# Reshaping a nanobody against the Killing trait protein

The starting design is a 121-residue nanobody modelled against a helical surface of the Killing trait protein from Gammaproteobacteria.

Target sequence, possibly one domain of the protein: MSDTSGQDASSDDGNSAQELIQPHVNQSVALAVQSAADLLKNINTIETTVIGVASASWLANPAMVEYKEIIESATKTITFVSENLIKVGEAGASVLKDLKP

Starting nanobody: EVQLVESGGGVVQPGGSLRLSCAASGFTLSDYYVSWVRQAPGKGPEWVSSIIGKQGIKLYADSVKGRFTISRDNSKNTLYLQMNSLRPEDTALYYCARDSDDKDSPGLVVSSQGTLVTVSS

Structure prediction before any mutation:
Amino acid sequence: MSDTSGQDASSDDGNSAQELIQPHVNQSVALAVQSAADLLKNINTIETTVIGVASASWLANPAMVEYKEIIESATKTITFVSENLIKVGEAGASVLKDLKP
Amino acid sequence: EVQLVESGGGVVQPGGSLRLSCAASGFTLSDYYVSWVRQAPGKGPEWVSSIIGKQGIKLYADSVKGRFTISRDNSKNTLYLQMNSLRPEDTALYYCARDSDDKDSPGLVVSSQGTLVTVSS
Repeated sequence: MSDTSGQDASSDDGNSAQELIQPHVNQSVALAVQSAADLLKNINTIETTVIGVASASWLANPAMVEYKEIIESATKTITFVSENLIKVGEAGASVLKDLKP
Repeated sequence: EVQLVESGGGVVQPGGSLRLSCAASGFTLSDYYVSWVRQAPGKGPEWVSSIIGKQGIKLYADSVKGRFTISRDNSKNTLYLQMNSLRPEDTALYYCARDSDDKDSPGLVVSSQGTLVTVSS
């Protein structure tokens, strides 16, 4: 290695830095995916409870179509957060792929 | 921008009362369903109450029904939770949340940071 290491456009210099930071990047991606999964778990817990209560209220008062709208909105939120987990997983895979050429 | 800012937490004795407030900006409360959620230390989130739509339909978890009252003041764009007959098991971080129906927001519930309510002697 030359004393004046050409750190400019050389990918070889990036390989050494990448080896040092790779475990931290792996950990950061794993934490992001876990956070998205935790969000889905929390949203599912909240929204399924709302669906249950709204369903019982709708049975007691079927003319009240707002309860149906609540159930539909809660279901949509669960679906959106499920899609968010997928997107986070895809972004994480992309980050790791870019670091491991 | 869309924000929810809560206040009113504190320490109260069992049987006491406390009123939480949540000021909304960047959206109209009556266009969304909005909720109070609480999280006790070491536990997952627990839905407490919601108020929904222009008509202000109110829902409560069984654990708080009869003791807590959700309300809103549309002229102040502010959500309230009146908590009466408080028990030690009501100790939690309370936050308000809006269901995300907006395409500009992720499907994540927009939420405040939370205010701590501690019920202890």

Numbering runs sequentially along each chain, without an antibody scheme. The binder's V37, P45 and W47 gather around the target's I46, with W47 also covering T49, V50 and V53 on that helix. The binder's I52, I57 and L59 lie on a patch that includes the target's Y67 and I70, while Y33 and Q55 hydrogen bond to the target's E47 and E66, respectively.

Every structure and every effect on binding here comes from computation, and none is measured. Each mutant is compared with its parent, the best design so far.

## D to N at position 99

How does D to N at position 99 affect this binder? It probably matches the parent in predicted binding.

D99 sits near the target's E47, putting two negative charges together. N99 removes one and hydrogen bonds to the target's S73. The chemistry looks tidier but brings no clear gain, so the parent stays.

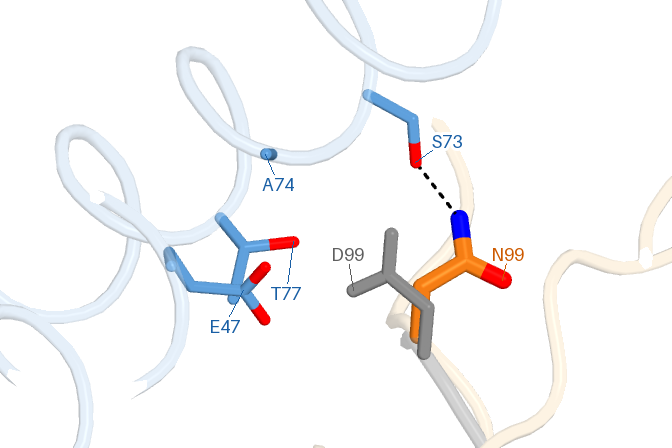
D to N at position 99, with the old side chain gray, the new one orange, and target residues E47, S73, A74 and T77 blue. Only one of the repeated predictions is pictured each time, with dashes for its possible hydrogen bonds; the discussion ignores those that don't recur across predictions.

## I to L at position 57 and G to H at position 107

Is the mutant with I to L at position 57 and G to H at position 107 a weaker or stronger partner? Apparently neither, by the prediction.

L57 keeps isoleucine's contacts with the target's E66 and Y67 but loses M64, and the binder's L59 leaves the target's A54. H107 only brushes the target's F80, where glycine had no steady contact. Neither change is kept.

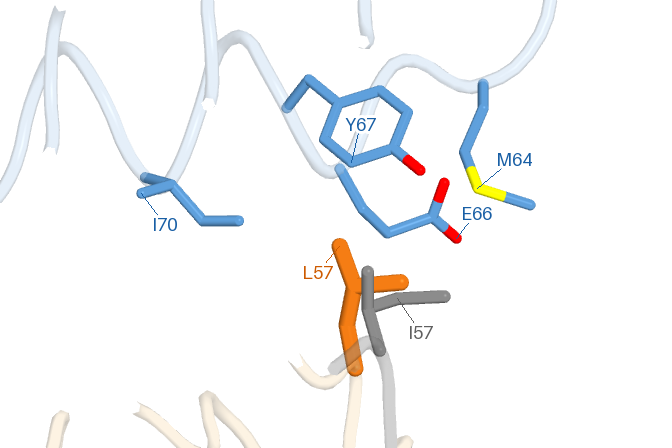
I to L at position 57, with target residues M64, E66, Y67 and I70.

## V to G at position 109

With V to G at position 109, would the complex be more or less stable? Less stable, the prediction says.

V109 rests against the target's I43. Glycine removes that side chain, and the mutant cannot be placed confidently on the target. Lost hydrophobic packing is a plausible cause, and valine stays.

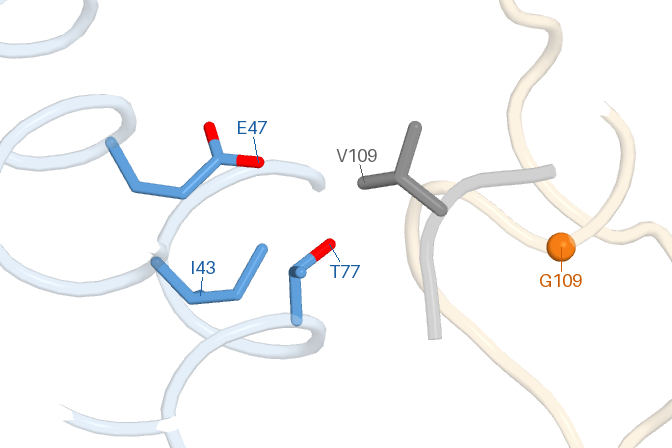
V to G at position 109, with target residues I43, E47 and T77.

## Y to R at position 33

Could Y to R at position 33 weaken the interaction? Unlikely; it is predicted to strengthen it.

Tyrosine offers the target's E47 a hydrogen bond. Arginine forms a salt bridge with it and also lies against the target's A74. A long, positively charged side chain seems to suit this acidic site, and the mutant becomes the parent.

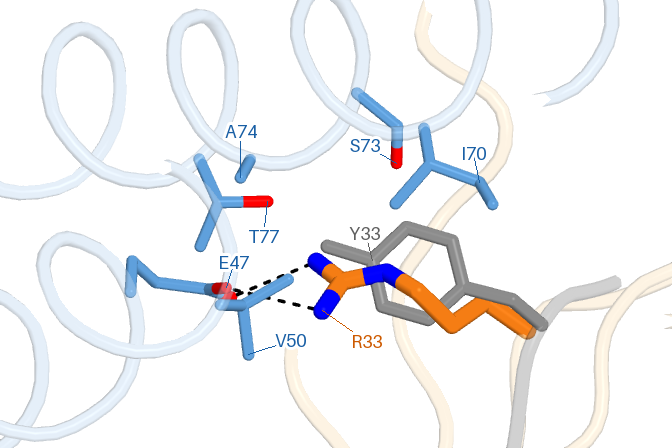
Y to R at position 33, with target residues including E47, S73 and A74.

## I to N at position 57

Does I to N at position 57 leave binding increased, decreased or unchanged? Essentially unchanged, as computed.

In this parent, I57 touches the target's E66 and Y67, whereas N57 keeps only E66. The binder's R33 and I52 gain packing against the target's S73 and E69, respectively, which may compensate. The change is not carried forward.

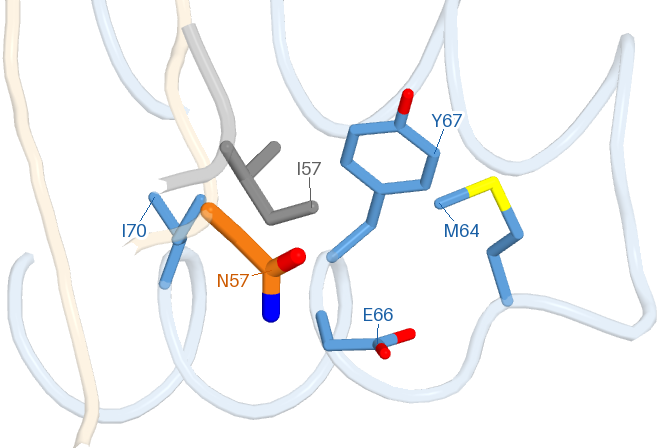
I to N at position 57, with target residues M64, E66, Y67 and I70.

## S to N at position 100

How does the binder fare with S to N at position 100? It probably outperforms the parent in modelled binding.

Serine only grazes the target's S73, while the larger asparagine settles against the target's F80. That contact may outweigh the loss of packing between the binder's V109 and the target's I43. N100 joins R33 in the parent.

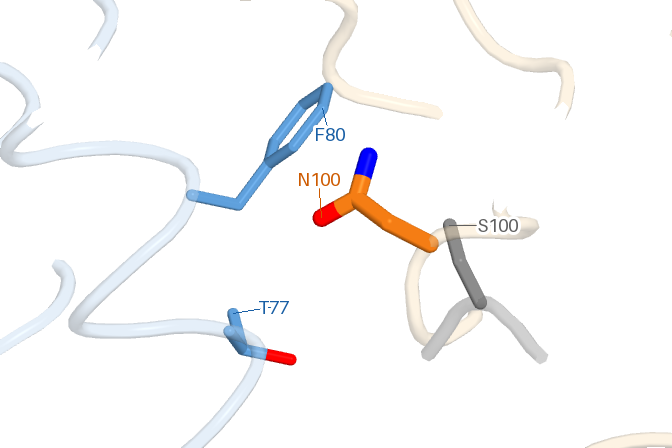
S to N at position 100, with target residues T77 and F80.

## R to H at position 33 and P to I at position 106

Do R to H at position 33 and P to I at position 106 make a weaker or stronger partner? Far weaker, it appears from the prediction.

In the parent, R33 engages three target residues: E47 by a salt bridge, S73 by a hydrogen bond and A74 by packing. P106 skims the target's F80, N84 and K87. The mutant has no reliable modelled arrangement. Histidine, shorter and mostly neutral, is a natural suspect, but the two changes cannot be separated. Both are dropped.

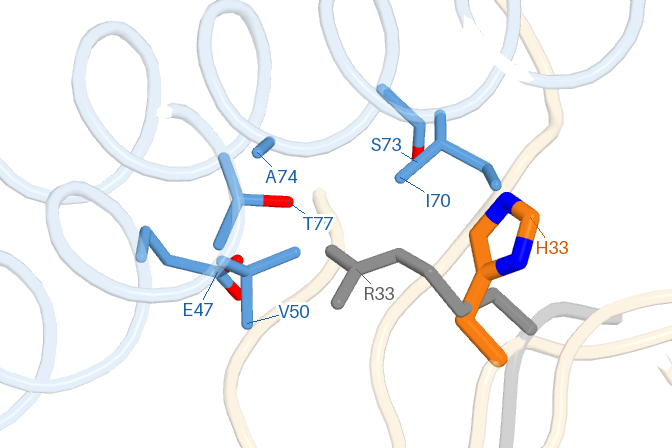
R to H at position 33, with target residues including E47, S73 and A74.

## V to I at position 109

If V to I at position 109 goes into the binder, is the complex more or less stable? About equally stable, as modelled.

V109 now lies against the target's L39. Isoleucine instead meets the target's I43 and T77, and the binder's Q55 gains packing on the target's E66. Either branched hydrophobic residue seems to serve, and the parent keeps valine.

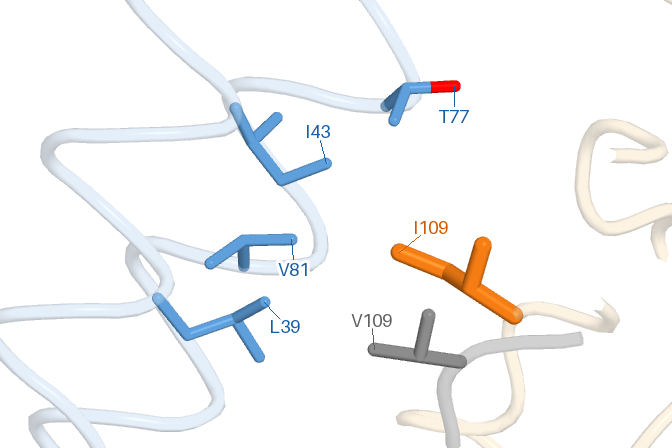
V to I at position 109, with target residues L39, I43, T77 and V81.

## R to K at position 33 and V to K at position 109

Could R to K at position 33 with V to K at position 109 weaken the interaction? Yes, and the predicted loss is large.

Both lysines form salt bridges with the target's E47. However, position 33 gives up the target's S73 and A74, and position 109 leaves the target's L39. The binder's D99 also loses a hydrogen bond to the target's S73, and D102 loses a salt bridge to the target's K76. A second charge on one glutamate apparently cannot repay all this. The parent stays.

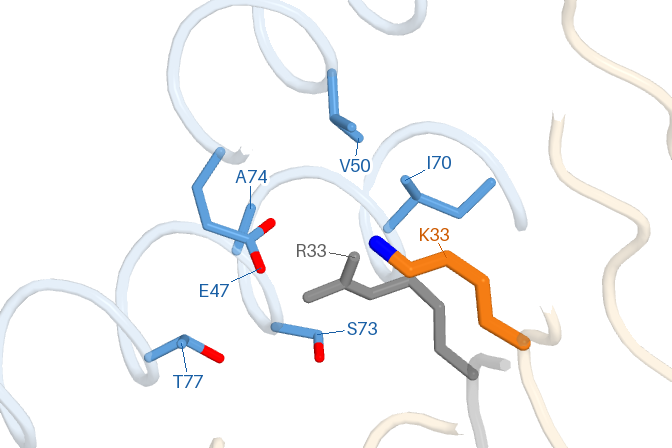
R to K at position 33, with target residues including E47, S73 and A74.

## R to F at position 33

Is binding increased, decreased or unchanged by R to F at position 33? Greatly decreased, according to the computation.

Phenylalanine lies against the target's V50 and I70, and the binder's P106 gains packing on the target's F80, but arginine's salt bridge and hydrogen bond vanish. This single change suggests that hydrophobic contact cannot replace those polar bonds, and R33 remains.

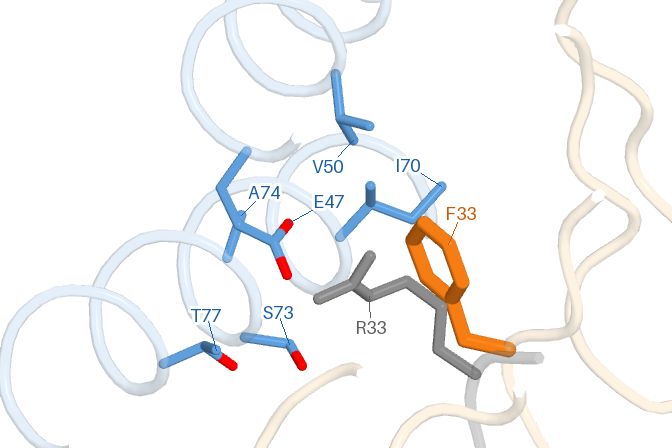
R to F at position 33, with target residues including E47, V50 and I70.

## D to S at position 102 and L to D at position 108

How do D to S at position 102 and L to D at position 108 affect the binder? It is expected to fall far short of the parent.

D102 forms a salt bridge with the target's K76, which serine scarcely reaches. Position 108 has no steady target contact before or after. The lost charge pair may explain the result, although the new aspartate could also disturb the binder's own loop. Neither change is kept.

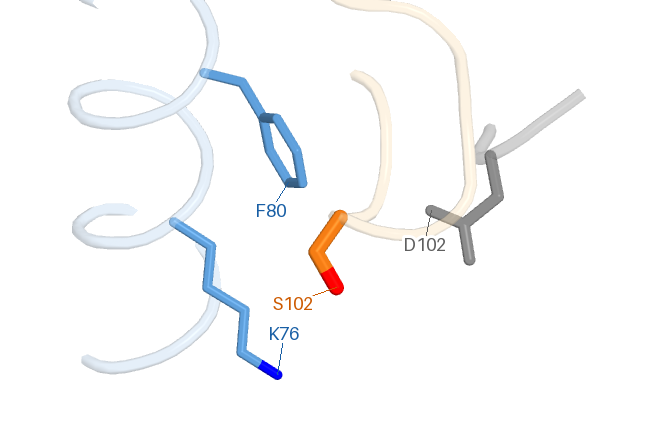
D to S at position 102, with target residues K76 and F80 and the old binder laid onto the new pose.

## P to Y at position 106

Is the mutant with P to Y at position 106 a weaker or stronger partner? Weaker, the modelling suggests.

Proline lightly touches the target's F80, N84 and K87. Tyrosine adds the target's V81, but all these contacts remain glancing, and the binder's R33 leaves the target's A74. Perhaps proline's rigidity helps shape the loop. It stays in the parent.

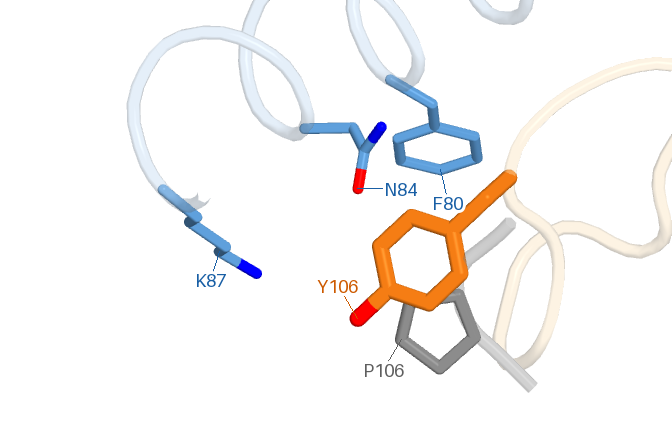
P to Y at position 106, with target residues F80, N84 and K87 and the old binder laid onto the new pose.

## L to G at position 59

Would L to G at position 59 make the complex more or less stable? Much less stable, by prediction.

L59 spans two target helices, touching V53 and A54 on one and Y67 and I70 on the other. With glycine, no trustworthy placement emerges. Removing the side chain probably hollows out a hydrophobic part of the interface, and leucine is retained.

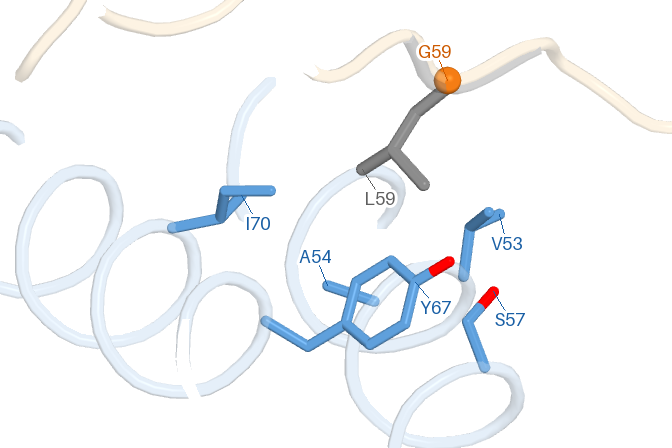
L to G at position 59, with target residues V53, A54, S57, Y67 and I70 and the mutant laid onto the parent's pose.

## I to S at position 52 and D to S at position 99

Could I to S at position 52 with D to S at position 99 weaken the interaction? Unlikely; together they are expected to strengthen it.

S52 still touches the target's I70, while S99 trades a hydrogen bond to the target's S73 for faint contact with S73 and T77. The binder's Q55 and I57 gain packing on the target's E66 and I70, respectively. Smaller side chains may let their neighbours settle closer, but neither change can take the credit alone. Both enter the parent.

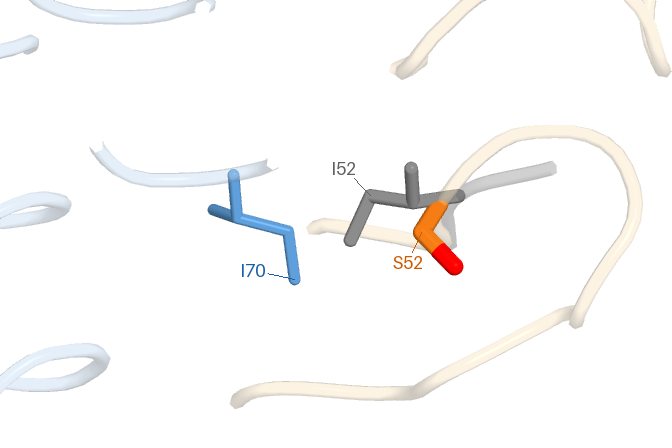
I to S at position 52, with target residue I70.

## D to F at position 104

Does D to F at position 104 increase binding, decrease it or leave it unchanged? Predicted binding decreases.

Aspartate brushes the target's F80, whereas phenylalanine finds no steady partner, although the binder's P106 gains packing on that same ring. The contacts do not readily explain the loss. D104 stays.

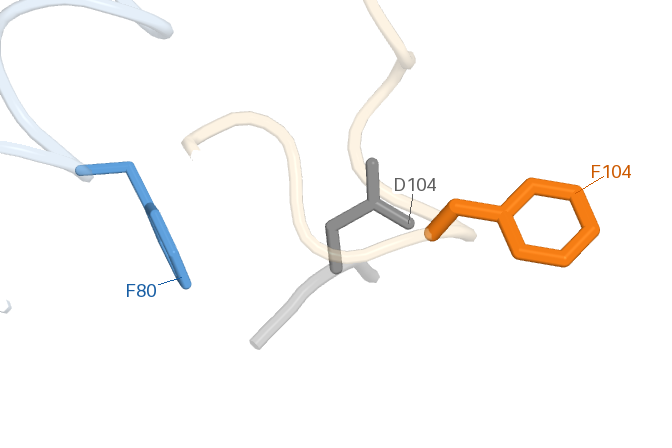
D to F at position 104, with target residue F80.

## Q to A at position 55

How does the mutant with Q to A at position 55 compare with the parent? It probably matches it in computed binding.

Glutamine both hydrogen bonds to the target's E66 and rests against it. Alanine keeps only the packing, so the hydrogen bond seems to contribute little. The parent keeps Q55.

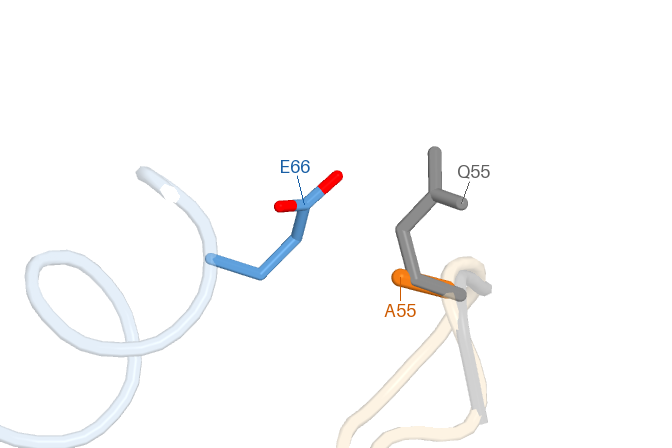
Q to A at position 55, with target residue E66.

## V to D at position 109

Does V to D at position 109 make a weaker or stronger partner? Weaker, going by the prediction.

Aspartate loses valine's contact with the target's L39 and finds no lasting replacement. Elsewhere, the binder's D101 gains a hydrogen bond to the target's S73, and P106 shifts its packing from the target's N84 to F80. Like the earlier mutants here, this suggests a preference for hydrophobic side chains. Valine stays.

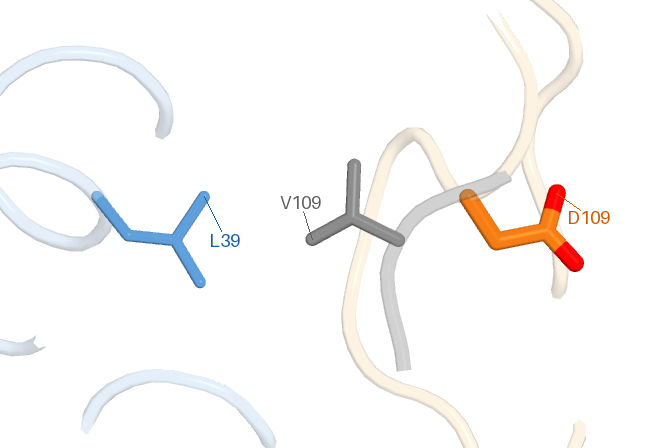
V to D at position 109, with target residue L39.

## The resulting design and what the target favors

The best design combines Y to R at position 33, I to S at position 52, D to S at position 99 and S to N at position 100. Its predicted binding is far better than the starting design's, and its interface is modelled with moderate confidence.

Final nanobody: EVQLVESGGGVVQPGGSLRLSCAASGFTLSDYRVSWVRQAPGKGPEWVSSISGKQGIKLYADSVKGRFTISRDNSKNTLYLQMNSLRPEDTALYYCARSNDDKDSPGLVVSSQGTLVTVSS

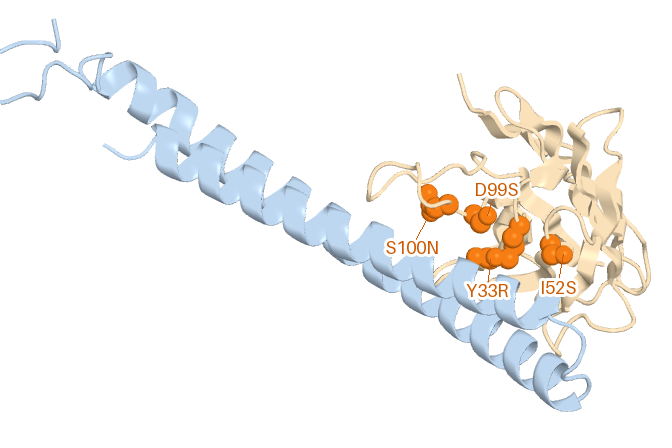
The whole final complex, with the target pale blue, the binder pale orange and the side chains that differ from the start as orange spheres.

The predictions favor a hydrophobic patch supported by well-placed charges. On the binder, L59 bridges two helices, and position 109 suits valine or isoleucine. V37, P45 and W47 cover the target's I46, though their importance is untested. Arginine is the best residue tried at position 33, facing the target's E47, S73 and A74. N100 against the target's F80 is favored, as are serines at 52 and 99 taken together. D102 opposite the target's K76 looks worth keeping, on the evidence of one double mutant.

Binder positions 55 and 57 tolerate the substitutions tried. The predictions argue against glycine at 59 or 109, aspartate at 109, replacing R33, and adding the aromatic side chains tried at 104 and 106.